Editing a nanobody against an Aeromonas glycosyltransferase

The target was a glycosyltransferase family 4 protein from Aeromonas, or possibly one domain of it.

Target sequence: MKKRCFNLAFIGRLDRHQKGLDFLTDVMKIVSERDDKFNYKLDVIGDGPYKNELIEQLSSVCNYSSNFSFCFHGWVENASNLMSQFDLIILPSRVEGIPTVLIEAIKNKVNIVAFNIDGVNKVLGPESLVTCFDTSMMADRIIDFCLSNIVTGYDKDYVDMLLNKDRFISEVFDAFNLSED

Starting nanobody (both chains are numbered sequentially, without an antibody scheme): QVQLVESGGGLVQAGGSLRLSCAVSGRTSSIIVMGWFRQAPGKEREFVAGIFWGSGKTYVADSAKGRFTISRDNAKNSVYLQMDSLKPEDTALYYCAAIREGVTIYVSRAENYVYWGQGTQVTVSS

Backbone model:
Amino acid sequence: MKKRCFNLAFIGRLDRHQKGLDFLTDVMKIVSERDDKFNYKLDVIGDGPYKNELIEQLSSVCNYSSNFSFCFHGWVENASNLMSQFDLIILPSRVEGIPTVLIEAIKNKVNIVAFNIDGVNKVLGPESLVTCFDTSMMADRIIDFCLSNIVTGYDKDYVDMLLNKDRFISEVFDAFNLSED
Amino acid sequence: QVQLVESGGGLVQAGGSLRLSCAVSGRTSSIIVMGWFRQAPGKEREFVAGIFWGSGKTYVADSAKGRFTISRDNAKNSVYLQMDSLKPEDTALYYCAAIREGVTIYVSRAENYVYWGQGTQVTVSS
């Protein structure tokens, strides 16, 4: 009988330090070691200087565990169209402003787990925030989202304010035939 | 579309060496992993060796470890399998295969490879 597979994703530039991609590989190793009830698939959407090393490190995790797999997509235009296919977005960043992936996940009602960093912590509810930079705790939170009916909450008023600012900037850029994420 | 063409098979005596080549053409920029598999008569296709196209990191099956070496030449869009200390048990049809972007990456599992060559026969006589 085939175990249920939980679909996780990282979406963003493949920058080792800012995006915490070194944390990501450690987190996935811990998840695969601590839970054998589910299979875990990580979809990686993006490109950047850490690409080849990330792929190699994730492949190494597969060697340790039969319950982990991953898929590398490269850069995908309009990745928000893919959001609803994922059970959980992982944002292990050390530094963010308000990342586009966060807003898109909220719009698409996709669960998120992130480290409790400035910017992100003004948006997400406590169920989605993990003590910086505890990869063990992040792994446990990922498993908690898989095992229970946790749903990512967010500050609606703050997000609405950000979206109004973003729409204004986008309208100005459209008027000059320009665009901003 | 990616096309894979193997060459370099043949008859060799036990203890000998052989070098297989795989020429890769088409949309090669989408390739993540190249692999060599083999299939002996009446047996399942089995993993021999794999290589990550970008980093050059290699994986070799236990049955071939220490005897076979996989390598690549990205400028020539080619992958090689150097086979040393050949044994009669290595007799098989050898396939080159590839995993592309958008496919689950598992280097040793044939079902994750979406492009396959036609195979080149290796026969090791005692």
């Amino acid at each position: 009988m085939k175990k249920r597979c939980f679909n996780l994703a990282f979406i963003g530039r493949l920058d080792r330090h800012q995006k915490g991609l070194d944390f990501l590989t450690d987190v996935m190793k811990i998840v695969s070691e601590r839970d054998d009830k589910f299979n875990y698939k990580l979809d990686v959407i993006g490109d950047g200087p850490y690409k080849n090393e990330l792929i190699e490190q994730l492949s190494s995790v597969c060697n340790y565990s039969s319950n982990f797999s991953f898929c590398f997509h490269g850069w995908v235009e309009n990745a928000s169209n893919l959001m609803s296919q994922f059970d959980l977005i992982i944002l292990p960043s050390r530094v963010e402003g308000i990342p586009t992936v966060l807003i898109e996940a909220i719009k698409n009602k996709v669960n998120i787990v992130a480290f409790n960093i400035d910017g992100v912590n003004k948006v997400l509810g406590p169920e989605s925030l993990v003590t910086c930079f505890d990869t063990s705790m992040m792994a446990d939170r990922i498993i908690d989202f898989c095992l229970s009916n946790i749903v990512t909450g967010y500050d609606k008023d703050y997000v609405d304010m950000l979206l109004n600012k973003d729409r204004f900037i986008s309208e100005v850029f459209d008027a000059f035939n320009l665009s901003e994420d | 579309q990616v096309q894979l063409v193997e060459s370099g098979g043949g008859l060799v005596q036990a203890g000998g060496s052989l070098r297989l080549s795989c020429a890769v053409s088409g949309r090669t920029s989408s390739i993540i992993v190249m692999g060599w598999f083999r299939q002996a008569p009446g047996k399942e296709r089995e993993f021999v060796a794999g290589i990550f196209w970008g980093s050059g990191k290699t994986y070799v099956a236990d049955s071939a470890k220490g005897r076979f070496t996989i390598s690549r030449d990205n400028a020539k869009n080619s992958v090689y399998l150097q086979m040393d200390s050949l044994k009669p048990e290595d007799t098989a049809l050898y396939y080159c295969a590839a995993i592309r972007e958008g496919v689950t990456i598992y280097v040793s599992r044939a079902e994750n490879y979406v492009y396959w060559g036609q195979g080149t026969q290796v026969t090791v006589s005692s």

All structures and outcomes below are computed predictions, and none has been checked by experiment.

1. I105W, in the binder's CDR3, scored below the starting design, which remained the baseline. Neither version could be placed reliably on the target, so no contact explained the cost of the larger side chain.

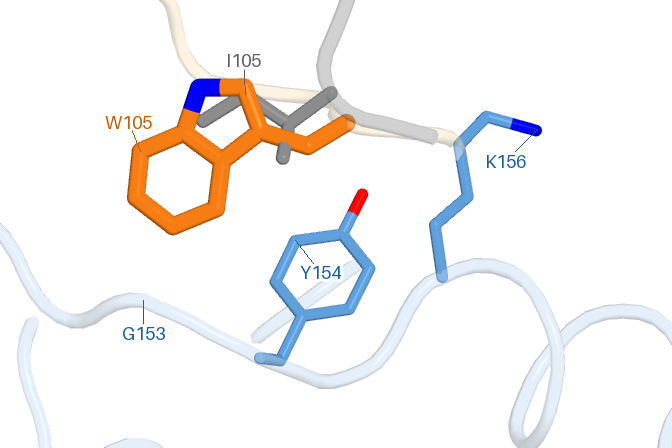
I105W near target G153, Y154 and K156, with the old binder laid onto the new pose; in close-ups the old side chain is gray, the new one orange and target residues blue. These views use one predicted model apiece and draw its polar contacts as dashes; the text counts only contacts that most of the models share.

2. V103S, also in CDR3, was predicted to be harmful and was dropped. It exchanged a branched, nonpolar side chain for a small polar one, but the binding position was uncertain before and after, leaving the cause unknown.

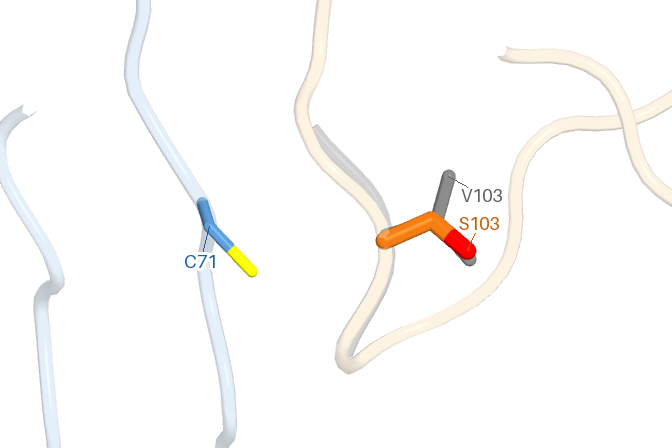
V103S shown with target C71.

3. Y106F was predicted to bind worse and was set aside. The edit removed the hydroxyl from a CDR3 aromatic ring, and the model still found no dependable placement from which to read contacts.

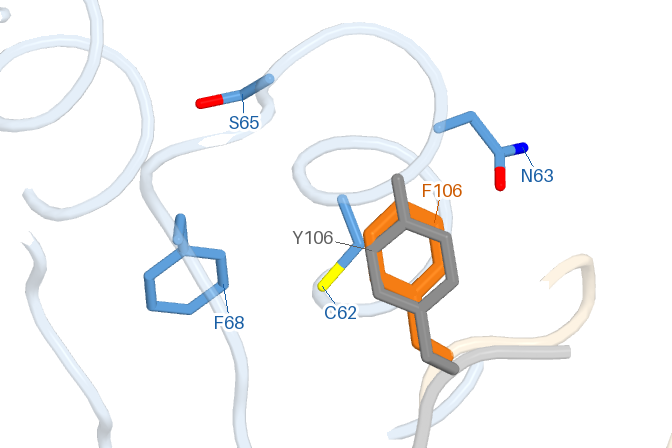
Y106F with target C62, N63, S65 and F68.

4. With Y106H the modelled interface improved, and this mutant became the baseline. The binder now took up a defined position, with H106 resting against target C62, in a helix, and hydrogen bonding to its backbone. Histidine's smaller ring carries its own hydrogen-bonding nitrogens, so it may have reached a partner that tyrosine's distant hydroxyl could not and for which phenylalanine had no polar group.

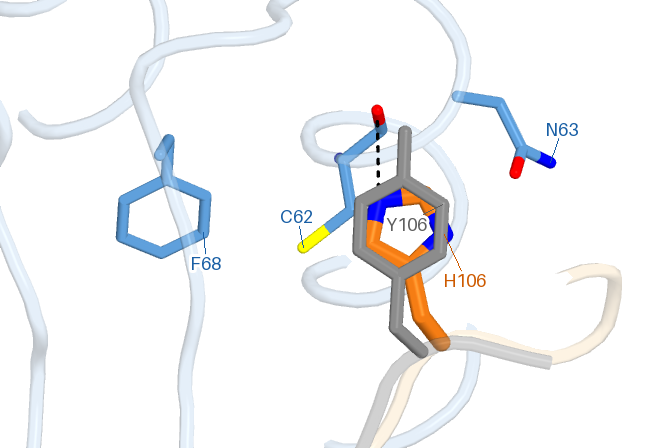
Y106H beside target C62, N63 and F68.

5. E101Q, in CDR3, was predicted to be helpful and joined the baseline. Binder E101 had formed a salt bridge with target K51 and lain against target F72. Glutamine gave up the bridge, kept the F72 contact and gained a hydrogen bond to the backbone of target H73, in a loop. A neutral amide can both donate and accept hydrogen bonds and is less costly to bury than a charge, which may explain the trade.

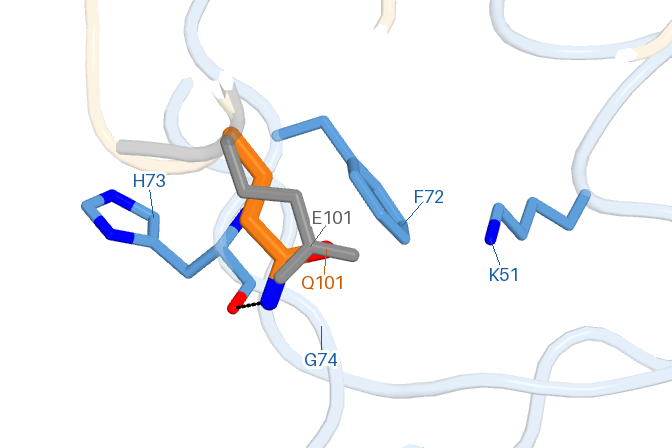
E101Q among target K51, F72, H73 and G74.

6. G54S, in CDR2, scored below the baseline and was discarded. Glycine and serine both only grazed target N52, so the contacts gave no explanation. The loop may have needed a backbone shape that glycine adopts more easily.

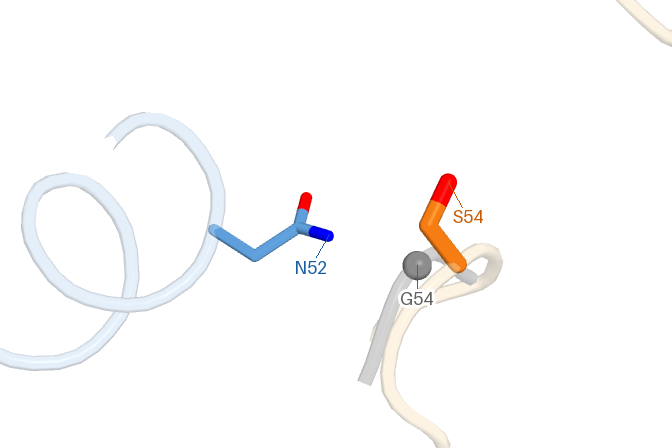
G54S next to target N52.

7. V103I was predicted to be harmless but no improvement, so valine stayed. Both side chains merely brushed the target strand at F70, C71 and F72, and the extra carbon apparently found nothing to fill.

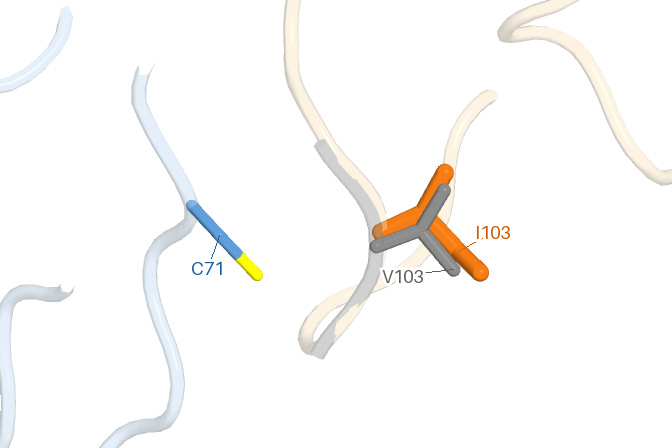
V103I alongside target C71.

8. F52S, in CDR2, was predicted to bind far worse and was not kept. Binder F52 had sat against I55 and S59 on the target helix, whereas the serine mutant could no longer be placed with confidence. A small polar side chain probably left too little nonpolar surface to cover that patch.

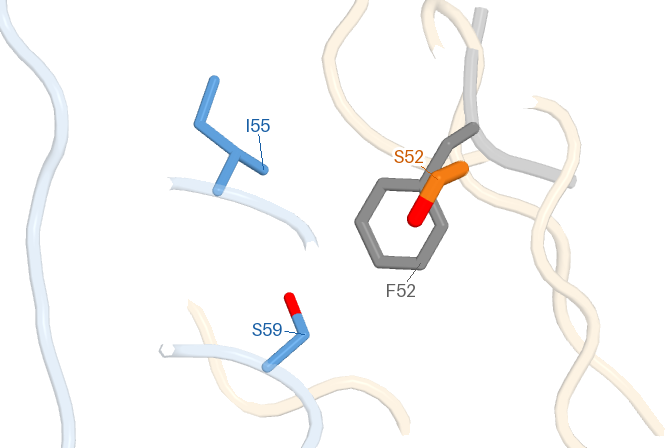
F52S with target I55 and S59.

9. On making I32A, in CDR1, the modelled interface deteriorated sharply, and the baseline stood. Binder I32 had touched both target I55 on the helix and target F72 on the strand. With alanine the binding position became uncertain, suggesting that the isoleucine filled an important hydrophobic space between them.

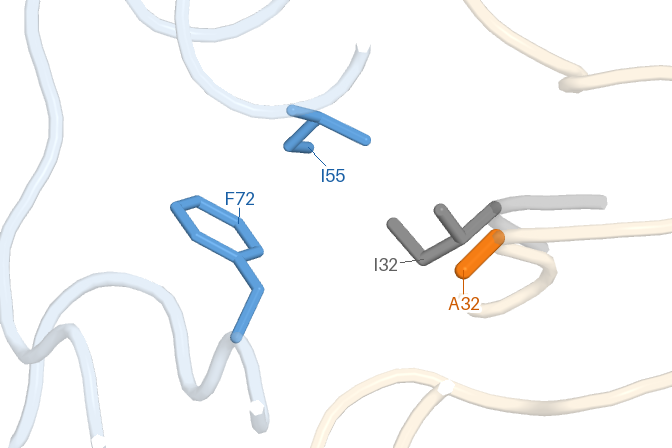
I32A shown with target I55 and F72.

10. I105F scored far below the baseline and was rejected. Binder I105 had lain against target F70, and their backbones shared a hydrogen bond. Phenylalanine preserved both interactions and also reached target I55, so the contacts did not account for the decline. Tryptophan had also fared poorly here, hinting that aromatic bulk was hard to accommodate.

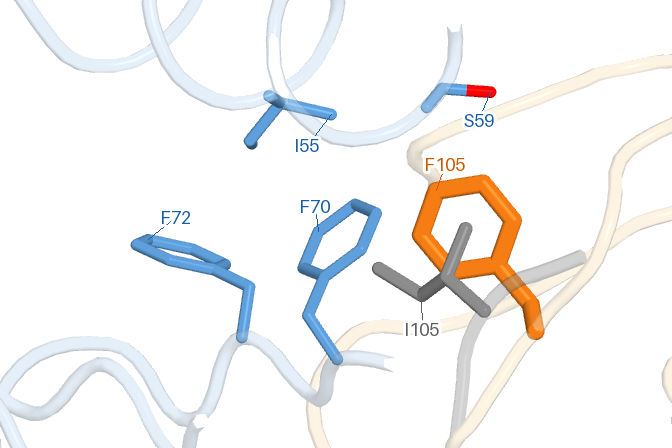
I105F among target I55, S59, F70 and F72.

11. F52L was predicted to bind far better and was carried forward as the baseline. The binder's phenylalanine had contacted target I55 and S59, while leucine kept I55 and met E56 in place of S59. Leucine retained the nonpolar character that serine lacked, and its smaller, more flexible side chain probably fitted the helix better than a flat ring.

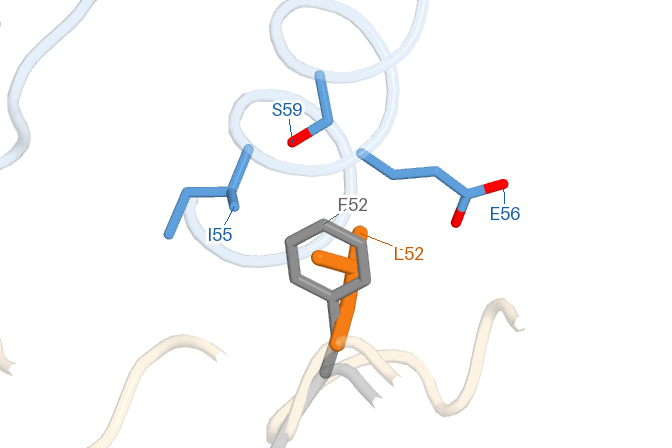
F52L beside target I55, E56 and S59.

12. G102I, in CDR3, was expected to hurt badly, and glycine was retained. The backbone of binder G102 had been hydrogen bonded to the backbone of target F72, but the mutant had no reliable placement. Such pairing brings two chains very close, and a branched side chain probably crowded the strand or distorted the loop.

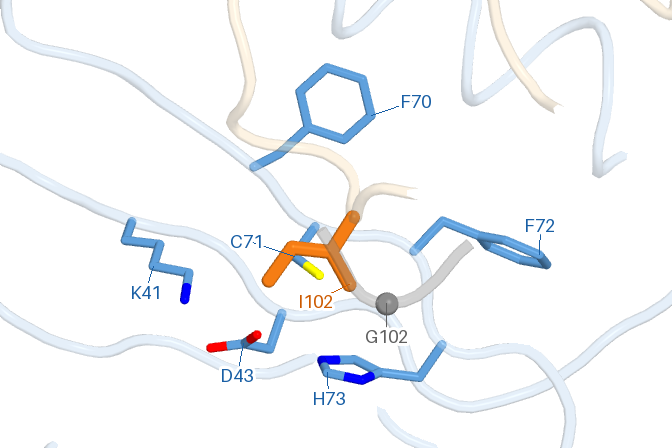
G102I laid onto the earlier design's pose, with target K41, D43 and F70 through H73.

13. K57R, in CDR2, scored about level with the baseline and was not adopted. Binder K57 already lay against target E56, and arginine added a salt bridge to that contact. Water competes strongly for charged groups, which may be why the new pairing brought no clear benefit.

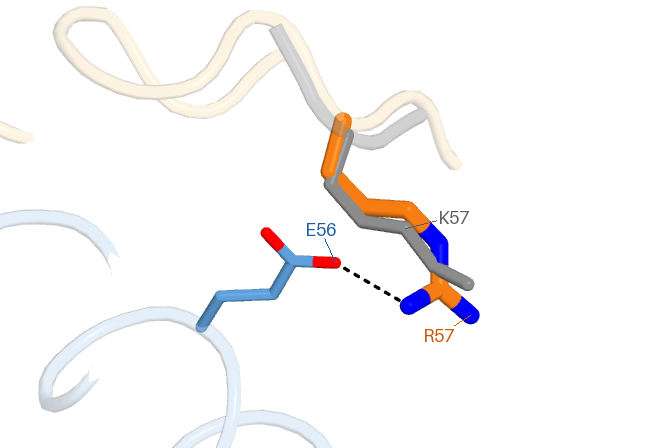
K57R next to target E56.

14. L52Y was predicted to be very harmful, so leucine remained. Tyrosine kept the contact with target I55, exchanged E56 for S59 and hydrogen bonded to that serine. Elsewhere, binder Y59 lost its contact with target N63. The ring may have shifted the binder along the helix at a cost the hydrogen bond could not repay, consistent with leucine's earlier advantage over phenylalanine.

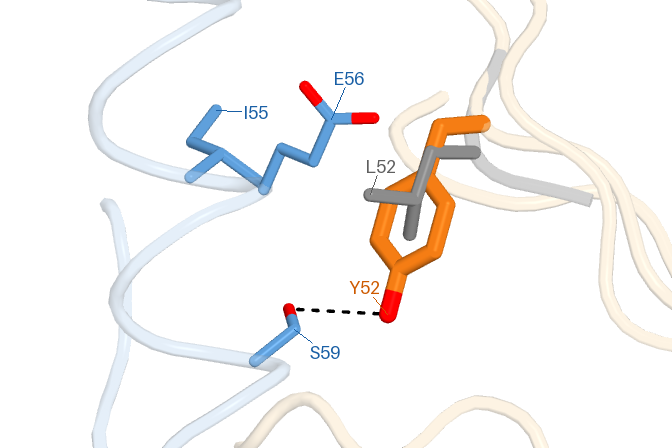
L52Y with target I55, E56 and S59.

15. V103H left the modelled interface about as good as before, and the baseline was unchanged. Valine had skimmed target F70 and C71, and histidine added only a glancing touch on F72. This side chain seemed to matter little once the binder was settled; the earlier setback with serine, in a design without a reliable placement, remained unexplained.

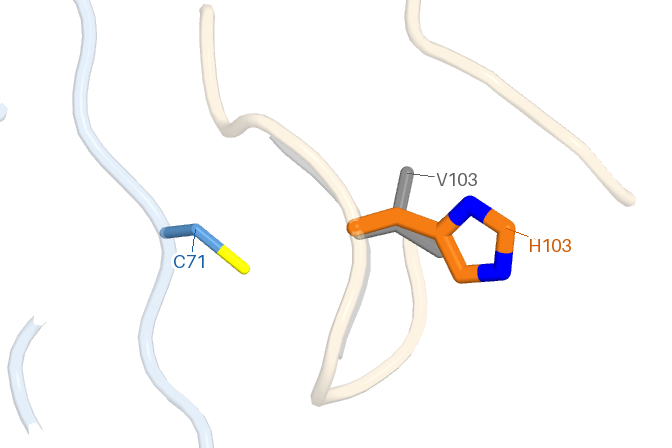
V103H near target C71.

16. I32Y was predicted to bind worse and was dropped. Like isoleucine, tyrosine contacted target I55 and F72, but binder Q101 lost its own contact with F72. The larger side chain may have intruded on space that CDR3 had been using.

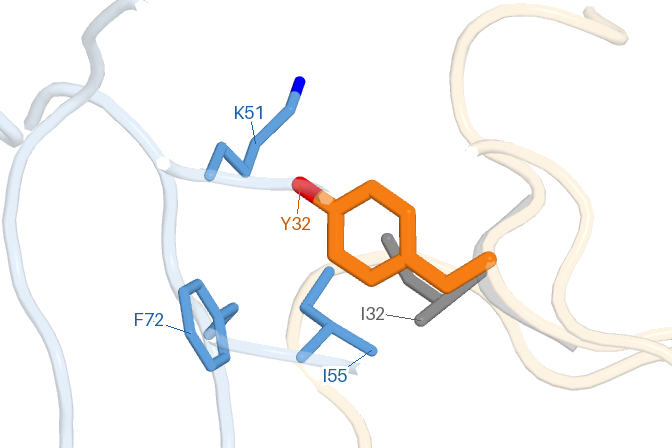
I32Y among target K51, I55 and F72.

17. I32F scored far below the baseline and was also discarded. Again the ring met target I55 and F72 while binder Q101 came away from F72. Taken with the alanine and tyrosine mutants, this suggested a space suited to a medium-sized aliphatic side chain. The contacts did not show why phenylalanine fared worse than tyrosine.

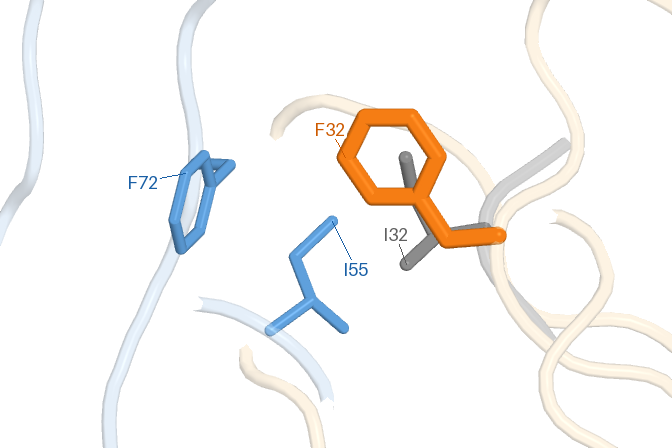
I32F beside target I55 and F72.

18. With Q101F the modelled interface deteriorated greatly, and glutamine was kept. Binder Q101 had lain against target F72 and H73 and hydrogen bonded to the H73 backbone. Phenylalanine held only the F72 contact. Glutamate had lacked that hydrogen bond too, so both comparisons pointed to the amide as the useful feature.

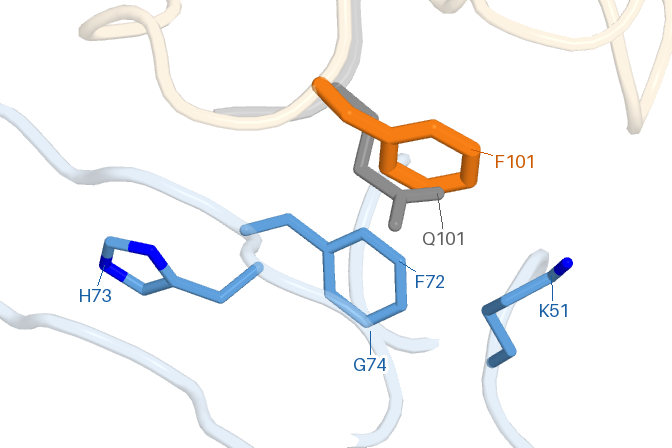
Q101F with target K51, F72, H73 and G74.

The best design overall was F52L/E101Q/Y106H. It scored far above the starting nanobody and, unlike it, had a confidently predicted interface.

Final sequence: QVQLVESGGGLVQAGGSLRLSCAVSGRTSSIIVMGWFRQAPGKEREFVAGILWGSGKTYVADSAKGRFTISRDNAKNSVYLQMDSLKPEDTALYYCAAIRQGVTIHVSRAENYVYWGQGTQVTVSS

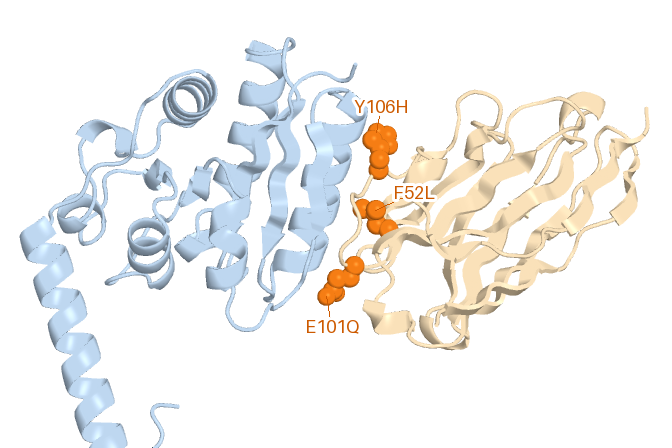
The whole final complex, with the target pale blue, the binder pale orange and the side chains that differ from the start as orange spheres.

The predictions favored a binder that covered the target's helix around I55 and paired with the strand at F70 and F72. The hydrophobic contacts worked best with medium-sized aliphatic side chains: binder I32 against target I55 and F72, L52 against I55 and E56, and I105 against F70. Aromatic rings scored lower at all three positions, and shrinking 32 to alanine or 52 to serine cost the binder its defined placement.

The favored hydrogen bonds went largely to the target's backbone. Binder G102 and I105 paired through their own backbones with target F72 and F70, and glycine was much preferred to isoleucine at 102. The models favored a neutral amide at binder 101 for target H73, and histidine at 106 for target C62. Binder S55 also hydrogen bonded to target E56, and binder Y59 rested on target N63, though neither was varied.

Binder 57 accepted lysine or arginine, 103 accepted valine, isoleucine or histidine, and 54 did better as glycine than as serine. The predictions argued against adding bulk, a salt bridge or a hydrogen bond merely to gain a contact, especially where a neighboring residue lost its own.